Scientist: A helical glutamate, hydrogen-bonded by two nanobody residues, marks our site on a resolvase/invertase-type recombinase catalytic domain-containing protein from Actinomycetes.

The target is: MMSGMTEGDQVAVLGVRVRLGAGATADDVRALKTWLERDEPLEELISGRNLRIEERTRADGPRGRLGPDLELVLQLLGDVATVVALTEYTTRAVKTWKNNRRRLQGDEPDTEIRQLGPDGE

The starting nanobody is: EVQLVESGGGLVQPGGSLRLSCAASGHTVSFYTMGWFRQAPGQEREFVAAISFVDNTTDYSDSAEGRFTISRDNAKNTVYLQMNSLKPEDTGVYFCARESVSFDSRSWEVWGQGTQVTVSS

This is the structural model for those sequences.
């Protein structure tokens, strides 16, 4: 029953959600996950057991959706950091990934970053 | 290994100028908020200046504003504090610091060993 998705029955997740837009693939989501896991500030949070980054299937259905059906969830595992601060570090890390991809491959997928609340409503 | 090493301190007459340097190793200064603090004998460390990773926004103590400039050179992985119009009250040990990635109190986690600044006629 509980899935951690947004359709009103998700487990409460305090953290950040990242989605890729049109033209991106599931492989791009997995590449971004690896990039975020190796970002210096985010890696420090992960190694301290204060952050977990997971892939999950989007719950918002395929109607009108742009981009792959996978998303990333950066889940805070305690009170060591705020969602606002995590959002800032995540935004910077995603920006550096996009810049690197543009430099190496000539394209830059759209990204959506959203804060997740504690009650999942 | 993460290190911050300050240099550029010295003895200077009132009204003079100094530029402090903070060379970082083991981490990338542009990924973090970096700061300068100072400590006079028998006093607590006090905030002087910070430069944010978010957009290179700077913040200064009341005593530093208008006289000091924090900057960063990403190619050299180095943070600077340009101090102009120095006063005897600016005397102390100056420390470079990196803001904690945990963010929950604007705490500062990594510190250099300090460089002495003495302003005396």
């Amino acid at each position: 029953m509980m899935s951690g998705m947004t359709e009103g029955d998700q487990v409460a997740v305090l953290g950040v959600r990242v989605r890729l837009g049109a033209g991106a693939t599931a492989d791009d989501v997995r590449a971004l996950k690896t990039w975020l896991e190796r970002d210096e500030p985010l890696e420090e949070l992960i190694s301290g057991r204060n952050l977990r980054i997971e892939e999950r299937t989007r719950a918002d259905g395929p109607r009108g959706r742009l981009g792959p059906d996978l998303e990333l969830v950066l889940q805070l595992l305690g009170d060591v950091a705020t969602v606002v601060a995590l959002t800032e570090y995540t935004t910077r890390a995603v920006k550096t990934w996009k810049n690197n991809r543009r430099r190496l491959q000539g394209d830059e997928p759209d990204t959506e970053i959203r804060q997740l609340g504690p009650d999942g409503e | 290994e993460v290190q911050l090493v300050e240099s550029g301190g010295g003895l200077v007459q009132p009204g003079g100028s100094l530029r402090l340097s903070c060379a970082a190793s083991g981490h990338t200064v542009s990924f973090y908020t970096m700061g300068w603090f100072r400590q006079a004998p028998g006093q607590e460390r006090e905030f002087v200046a910070a430069i944010s990773f978010v957009d290179n926004t700077t913040d200064y103590s009341d005593s530093a504003e208008g006289r000091f400039t924090i900057s960063r050179d990403n190619a050299k992985n180095t943070v600077y504090l340009q101090m102009n119009s120095l006063k005897p009250e600016d005397t102390g040990v100056y420390f470079c610091a990196r803001e904690s990635v945990s963010f929950d109190s604007r705490s500062w986690e990594v510190w250099g060993q300090g460089t002495q600044v003495t302003v005396s006629s």

Colleague: That glutamate is target E40, numbering sequentially along each chain rather than by an antibody scheme. All structures and outcomes here are computed predictions, untested by experiment. Each design edits the binder and is compared with the baseline, the best design so far.

Scientist: Binder R98, in CDR3, forms a salt bridge with target E44. What does R98Q do?

Colleague: Predicted affinity falls sharply, and no reliable bound arrangement emerges. Glutamine is neutral, so this baseline may depend on the charge pair.

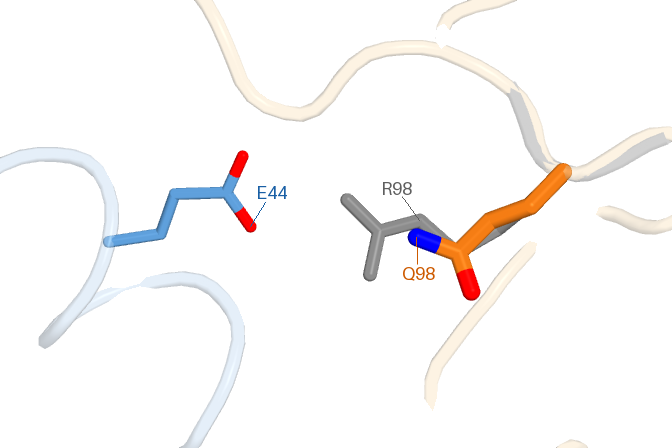
R98Q is overlaid on the baseline pose near target E44, with the old side chain gray, the new one orange and target residues blue. Dashes in these pictures mark polar contacts in a single prediction; only those that persist from model to model count as bonds in the text.

Scientist: In CDR1, T28 hydrogen-bonds to target E40 through both backbone and side chain. What about T28R?

Colleague: It is a far poorer predicted binder, with no settled position. Arginine complements the glutamate's charge, but probably cannot replace a short hydroxyl's hydrogen bond.

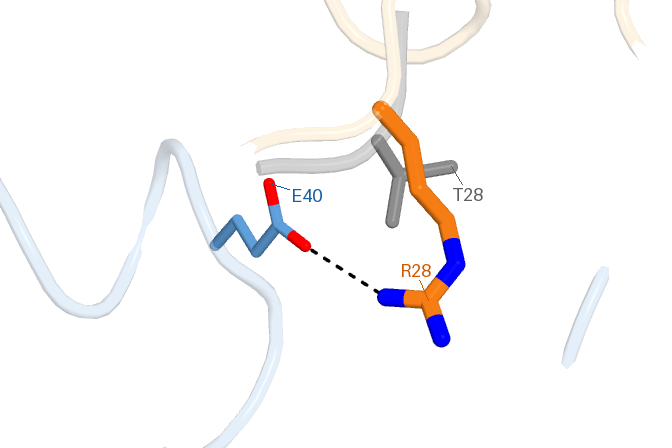
T28R is shown with target E40.

Scientist: And T28H, at that same contact with target E40?

Colleague: The modelled interaction gets much weaker, and the placement is uncertain. Histidine can hydrogen-bond, but its ring may not fit threonine's geometry.

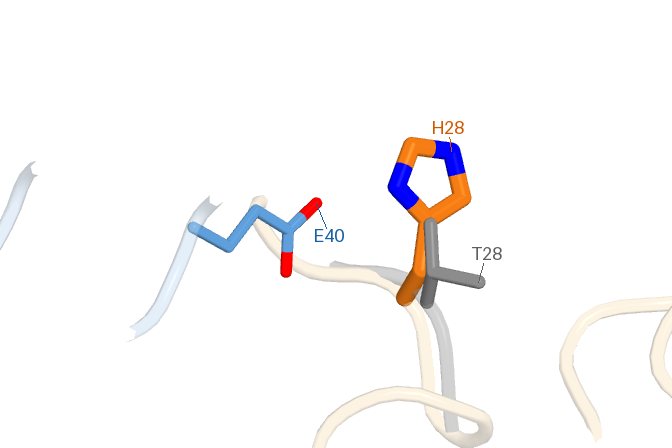
T28H appears beside target E40.

Scientist: Nearby, S30 only grazes target R92. How does S30Y fare?

Colleague: It is computed to be highly unfavorable, leaving no trustworthy complex. With so little contact to lose, crowding by the ring is a plausible cause.

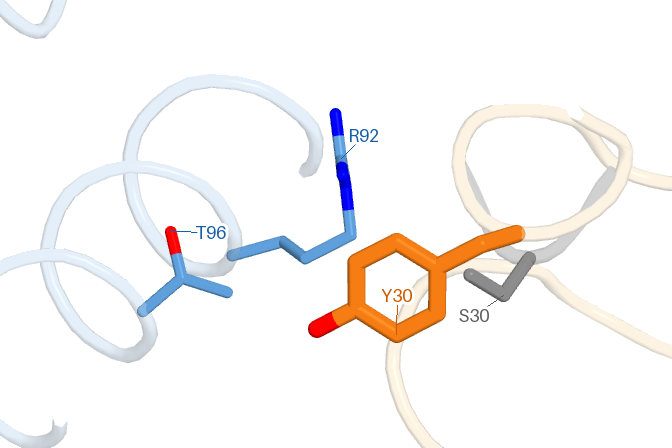
S30Y is drawn with target R92 and T96.

Scientist: What if R98Y replaces the arginine paired with target E44?

Colleague: That is predicted to diminish binding greatly, with no clear docking. Like glutamine, tyrosine lacks the positive charge, which may matter here because binder E109 also lies near target E44.

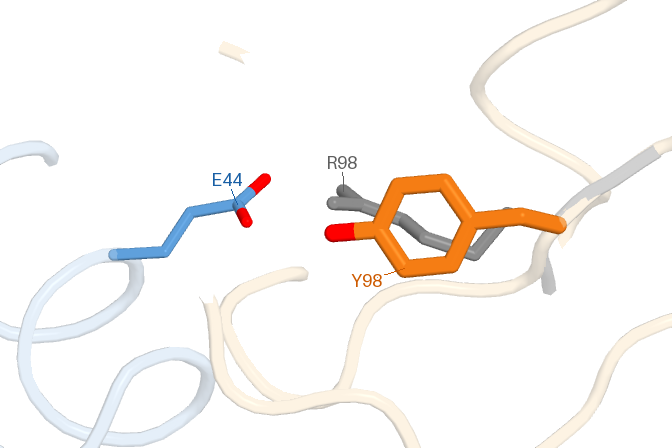
R98Y is laid onto the baseline pose beside target E44.

Scientist: H27 in CDR1 brushes target E40, while F53 in CDR2 rests against target E88, Y89 and R92. What about H27N with F53I?

Colleague: Predicted affinity falls steeply, and the binding position is unresolved. Losing the broad aromatic face could be responsible, but the edits cannot be separated.

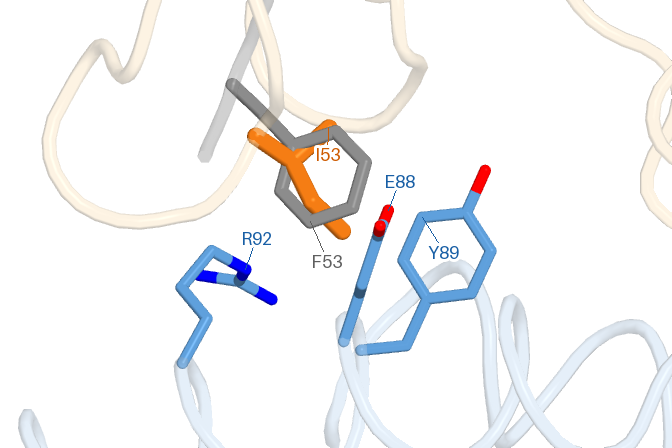
F53I is shown among target E88, Y89 and R92.

Scientist: V54 in CDR2 contacts target E88, and F103 in CDR3 lies against target A81, A85 and Y89. How do V54R and F103L do together?

Colleague: They make a much poorer predicted binder that cannot be placed reliably. Leucine may cover that nonpolar patch less well, or arginine may fit badly despite the nearby acid.

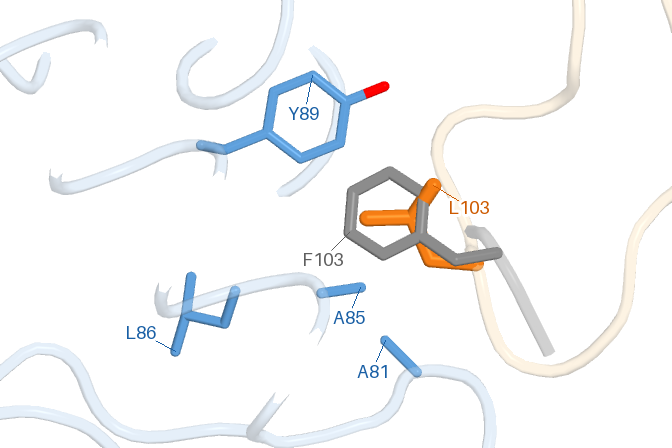
F103L appears with target A81, A85, L86 and Y89.

Scientist: And H27F with V54S, changing the light touch on target E40 and the packing against target E88?

Colleague: The pair is computed to be strongly unfavorable, without a dependable pose. Serine offers less packing surface, though phenylalanine could equally be at fault.

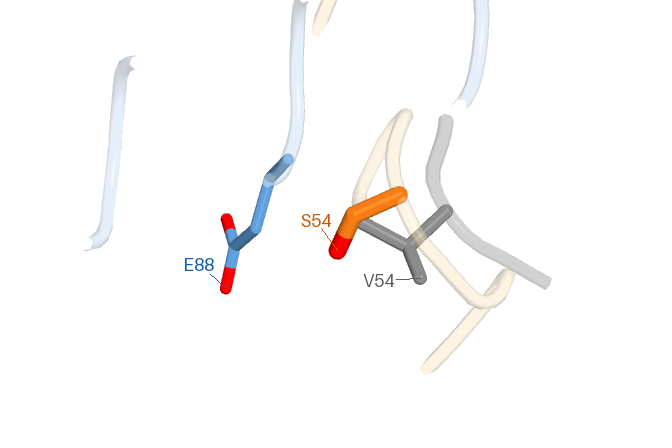
V54S is drawn beside target E88.

Scientist: Y32 in CDR1 hydrogen-bonds to target E40 and leans on target P41. What follows from Y32S?

Colleague: The modelled interaction gets far weaker, and its geometry is unclear. Serine keeps a hydroxyl, but presumably lacks the reach to the glutamate and the surface to cover the proline.

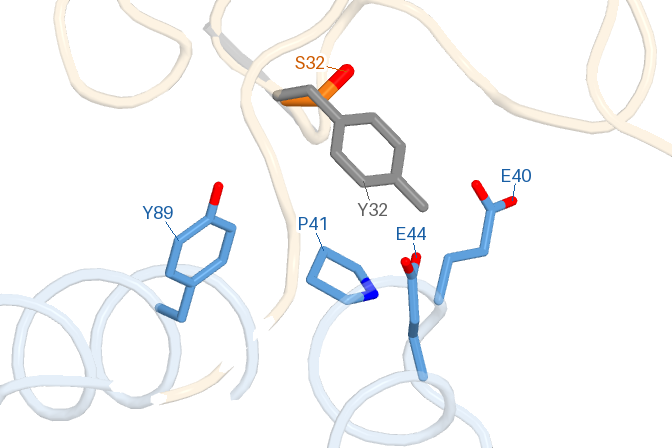
Y32S is overlaid on the baseline pose with target E40, P41, E44 and Y89.

Scientist: How does T28N do in place of the threonine bonded to target E40?

Colleague: It is predicted to diminish binding severely, and no convincing arrangement appears. Even a small polar substitute fails, suggesting that threonine's particular shape matters.

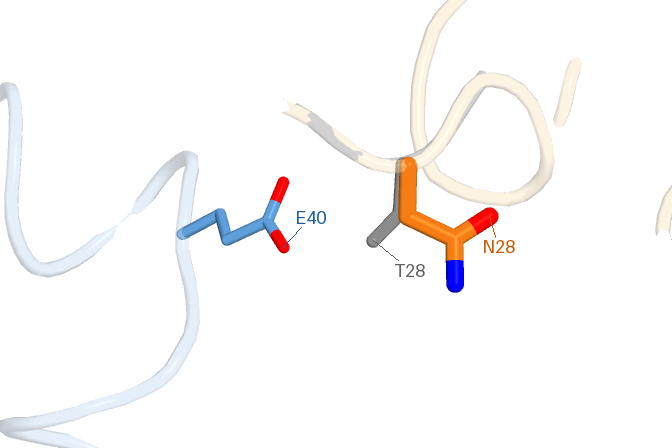
T28N is laid onto the baseline pose near target E40.

Scientist: S102 in CDR3 sits against target V80 and shares a backbone hydrogen bond with target A81. What about S102Y?

Colleague: Predicted affinity falls a long way, with no firm placement. A rigid ring may be hard to accommodate where the backbones meet.

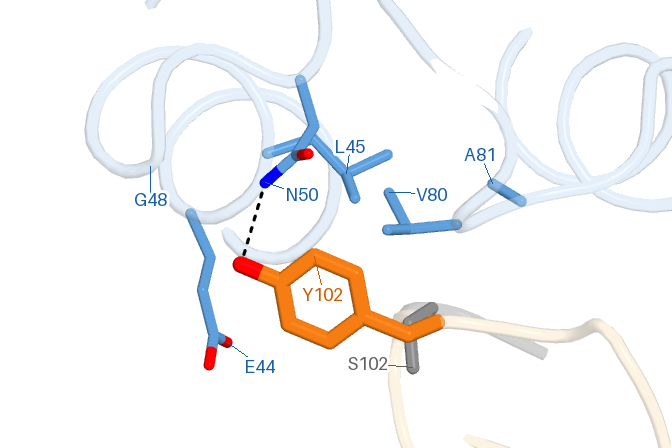
S102Y is shown with target E44, L45, N50, V80 and A81.

Scientist: Suppose V54Y and S102R come together, changing the contacts with target E88 and with target V80 and A81?

Colleague: This is a better predicted binder and becomes the baseline. Y54 packs against target E88 and also T91, while R102 only skims target L45, without the backbone bond. Tyrosine's wider surface may help, and flexible arginine may fit where a ring does not, but neither edit can be credited alone.

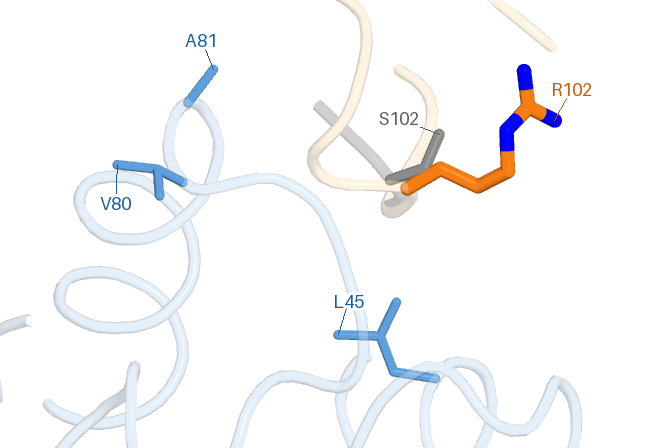
S102R appears with target L45, V80 and A81.

Scientist: F31 in CDR1 nestles against target E40, P41 and R92. What does F31Y change?

Colleague: It is predicted to boost binding and is carried forward. Y31 touches the same residues, so the contacts do not explain the gain. Perhaps the hydroxyl suits the charged surroundings.

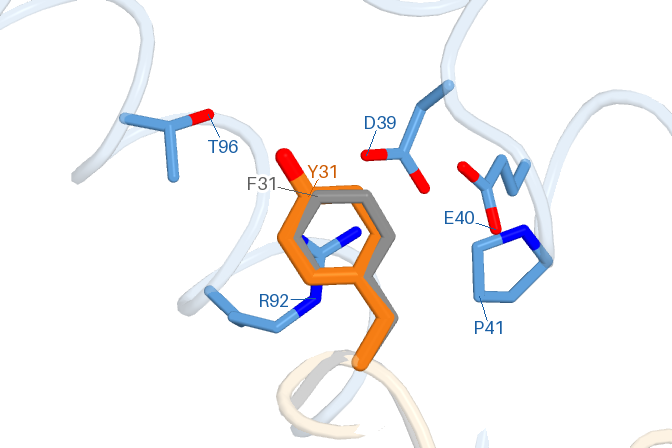
F31Y is drawn among target D39, E40, P41, R92 and T96.

Scientist: And Y31K, replacing that ring against target E40, P41 and R92?

Colleague: The modelled interaction gets much weaker, so Y31 stays. Lysine gains a salt bridge with target D39 and still meets E40 and P41, but loses R92. The charge pair apparently cannot repay the lost aromatic packing, and target R92 may repel lysine.

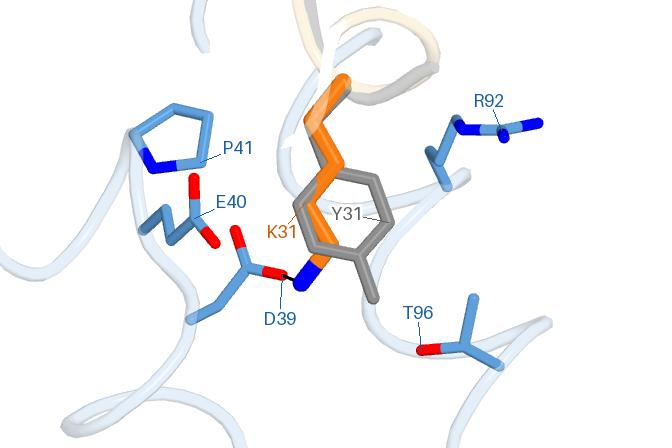
Y31K is shown among target D39, E40, P41, R92 and T96.

Scientist: In this baseline, D104 in CDR3 contacts target T82. What happens with D104P?

Colleague: Predicted affinity rises, and the edit joins the baseline. Proline lightly touches target A81 and A85, while binder F103 gains contact with target V80. It may steady the loop, or help by removing a negative charge near an acidic site.

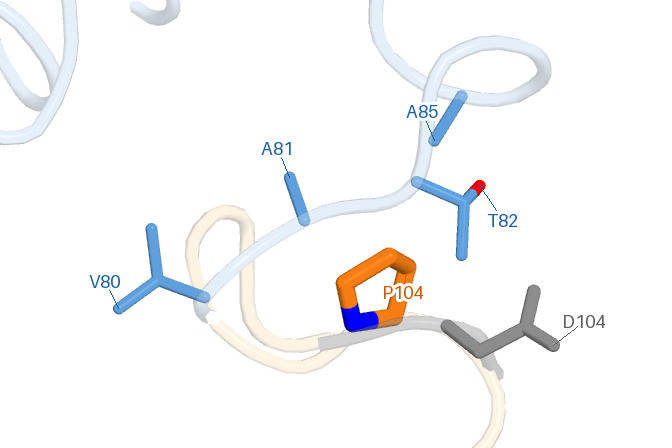
D104P appears with target V80, A81, T82 and A85.

Scientist: R98 still pairs with target E44. What does reversing its charge with R98E do?

Colleague: Predicted affinity is about unchanged, and the baseline keeps R98. E98 makes no persistent target contact. The improved interface may now manage without the salt bridge, although R98Q and R98Y belong to a different baseline, so the comparison is indirect.

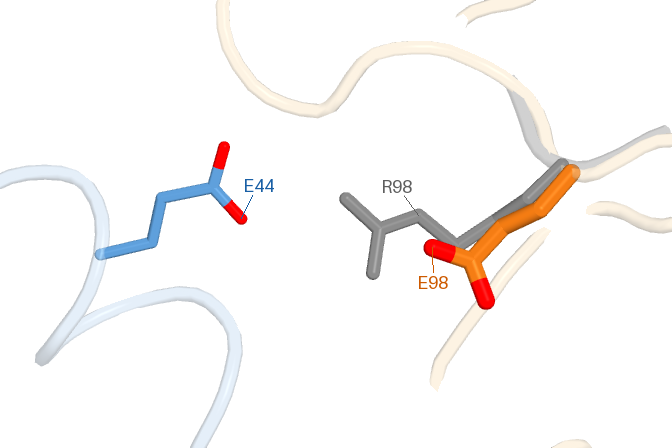
R98E is drawn with target E44.

Scientist: Which design ranks best overall?

Colleague: The one carrying F31Y, V54Y, S102R and D104P is a far better predicted binder than the start, with a confidently modelled interface.

Its sequence is: EVQLVESGGGLVQPGGSLRLSCAASGHTVSYYTMGWFRQAPGQEREFVAAISFYDNTTDYSDSAEGRFTISRDNAKNTVYLQMNSLKPEDTGVYFCARESVRFPSRSWEVWGQGTQVTVSS

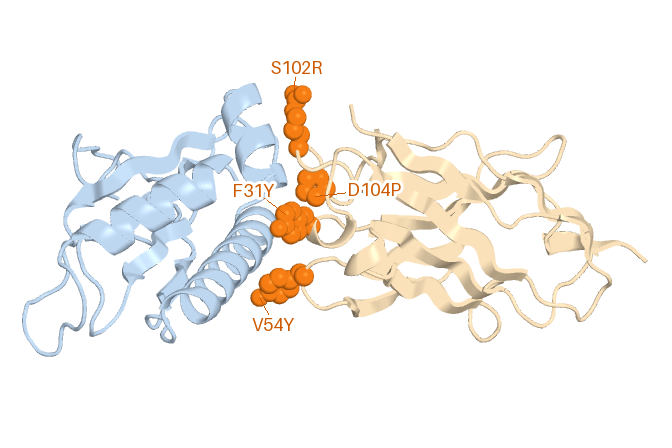
The whole final complex shows the target pale blue, the binder pale orange and side chains that differ from the start as orange spheres.

Scientist: So what does this target want from a binder?

Colleague: The predictions favor T28 and Y32 hydrogen-bonding to target E40, with Y31 covering target E40, P41 and R92. In CDR2 they favor aromatic F53 and Y54 against the target helix around E88, though that evidence comes from paired edits.

In CDR3 they favor nonpolar packing, with V101 against target P41, E44, L45 and Y89, F103 against target V80, and proline at 104. In the final model, R102 hydrogen-bonds to target N50 and shares a backbone bond with target A81. The salt bridge from R98 to target E44 seems important in the starting design but dispensable in the final one.

They disfavor replacing T28, removing the rings at binder positions 31 and 32, and putting tyrosine at 30 or 102. Although the site is acidic, added positive charge appears to be no substitute for a close fit.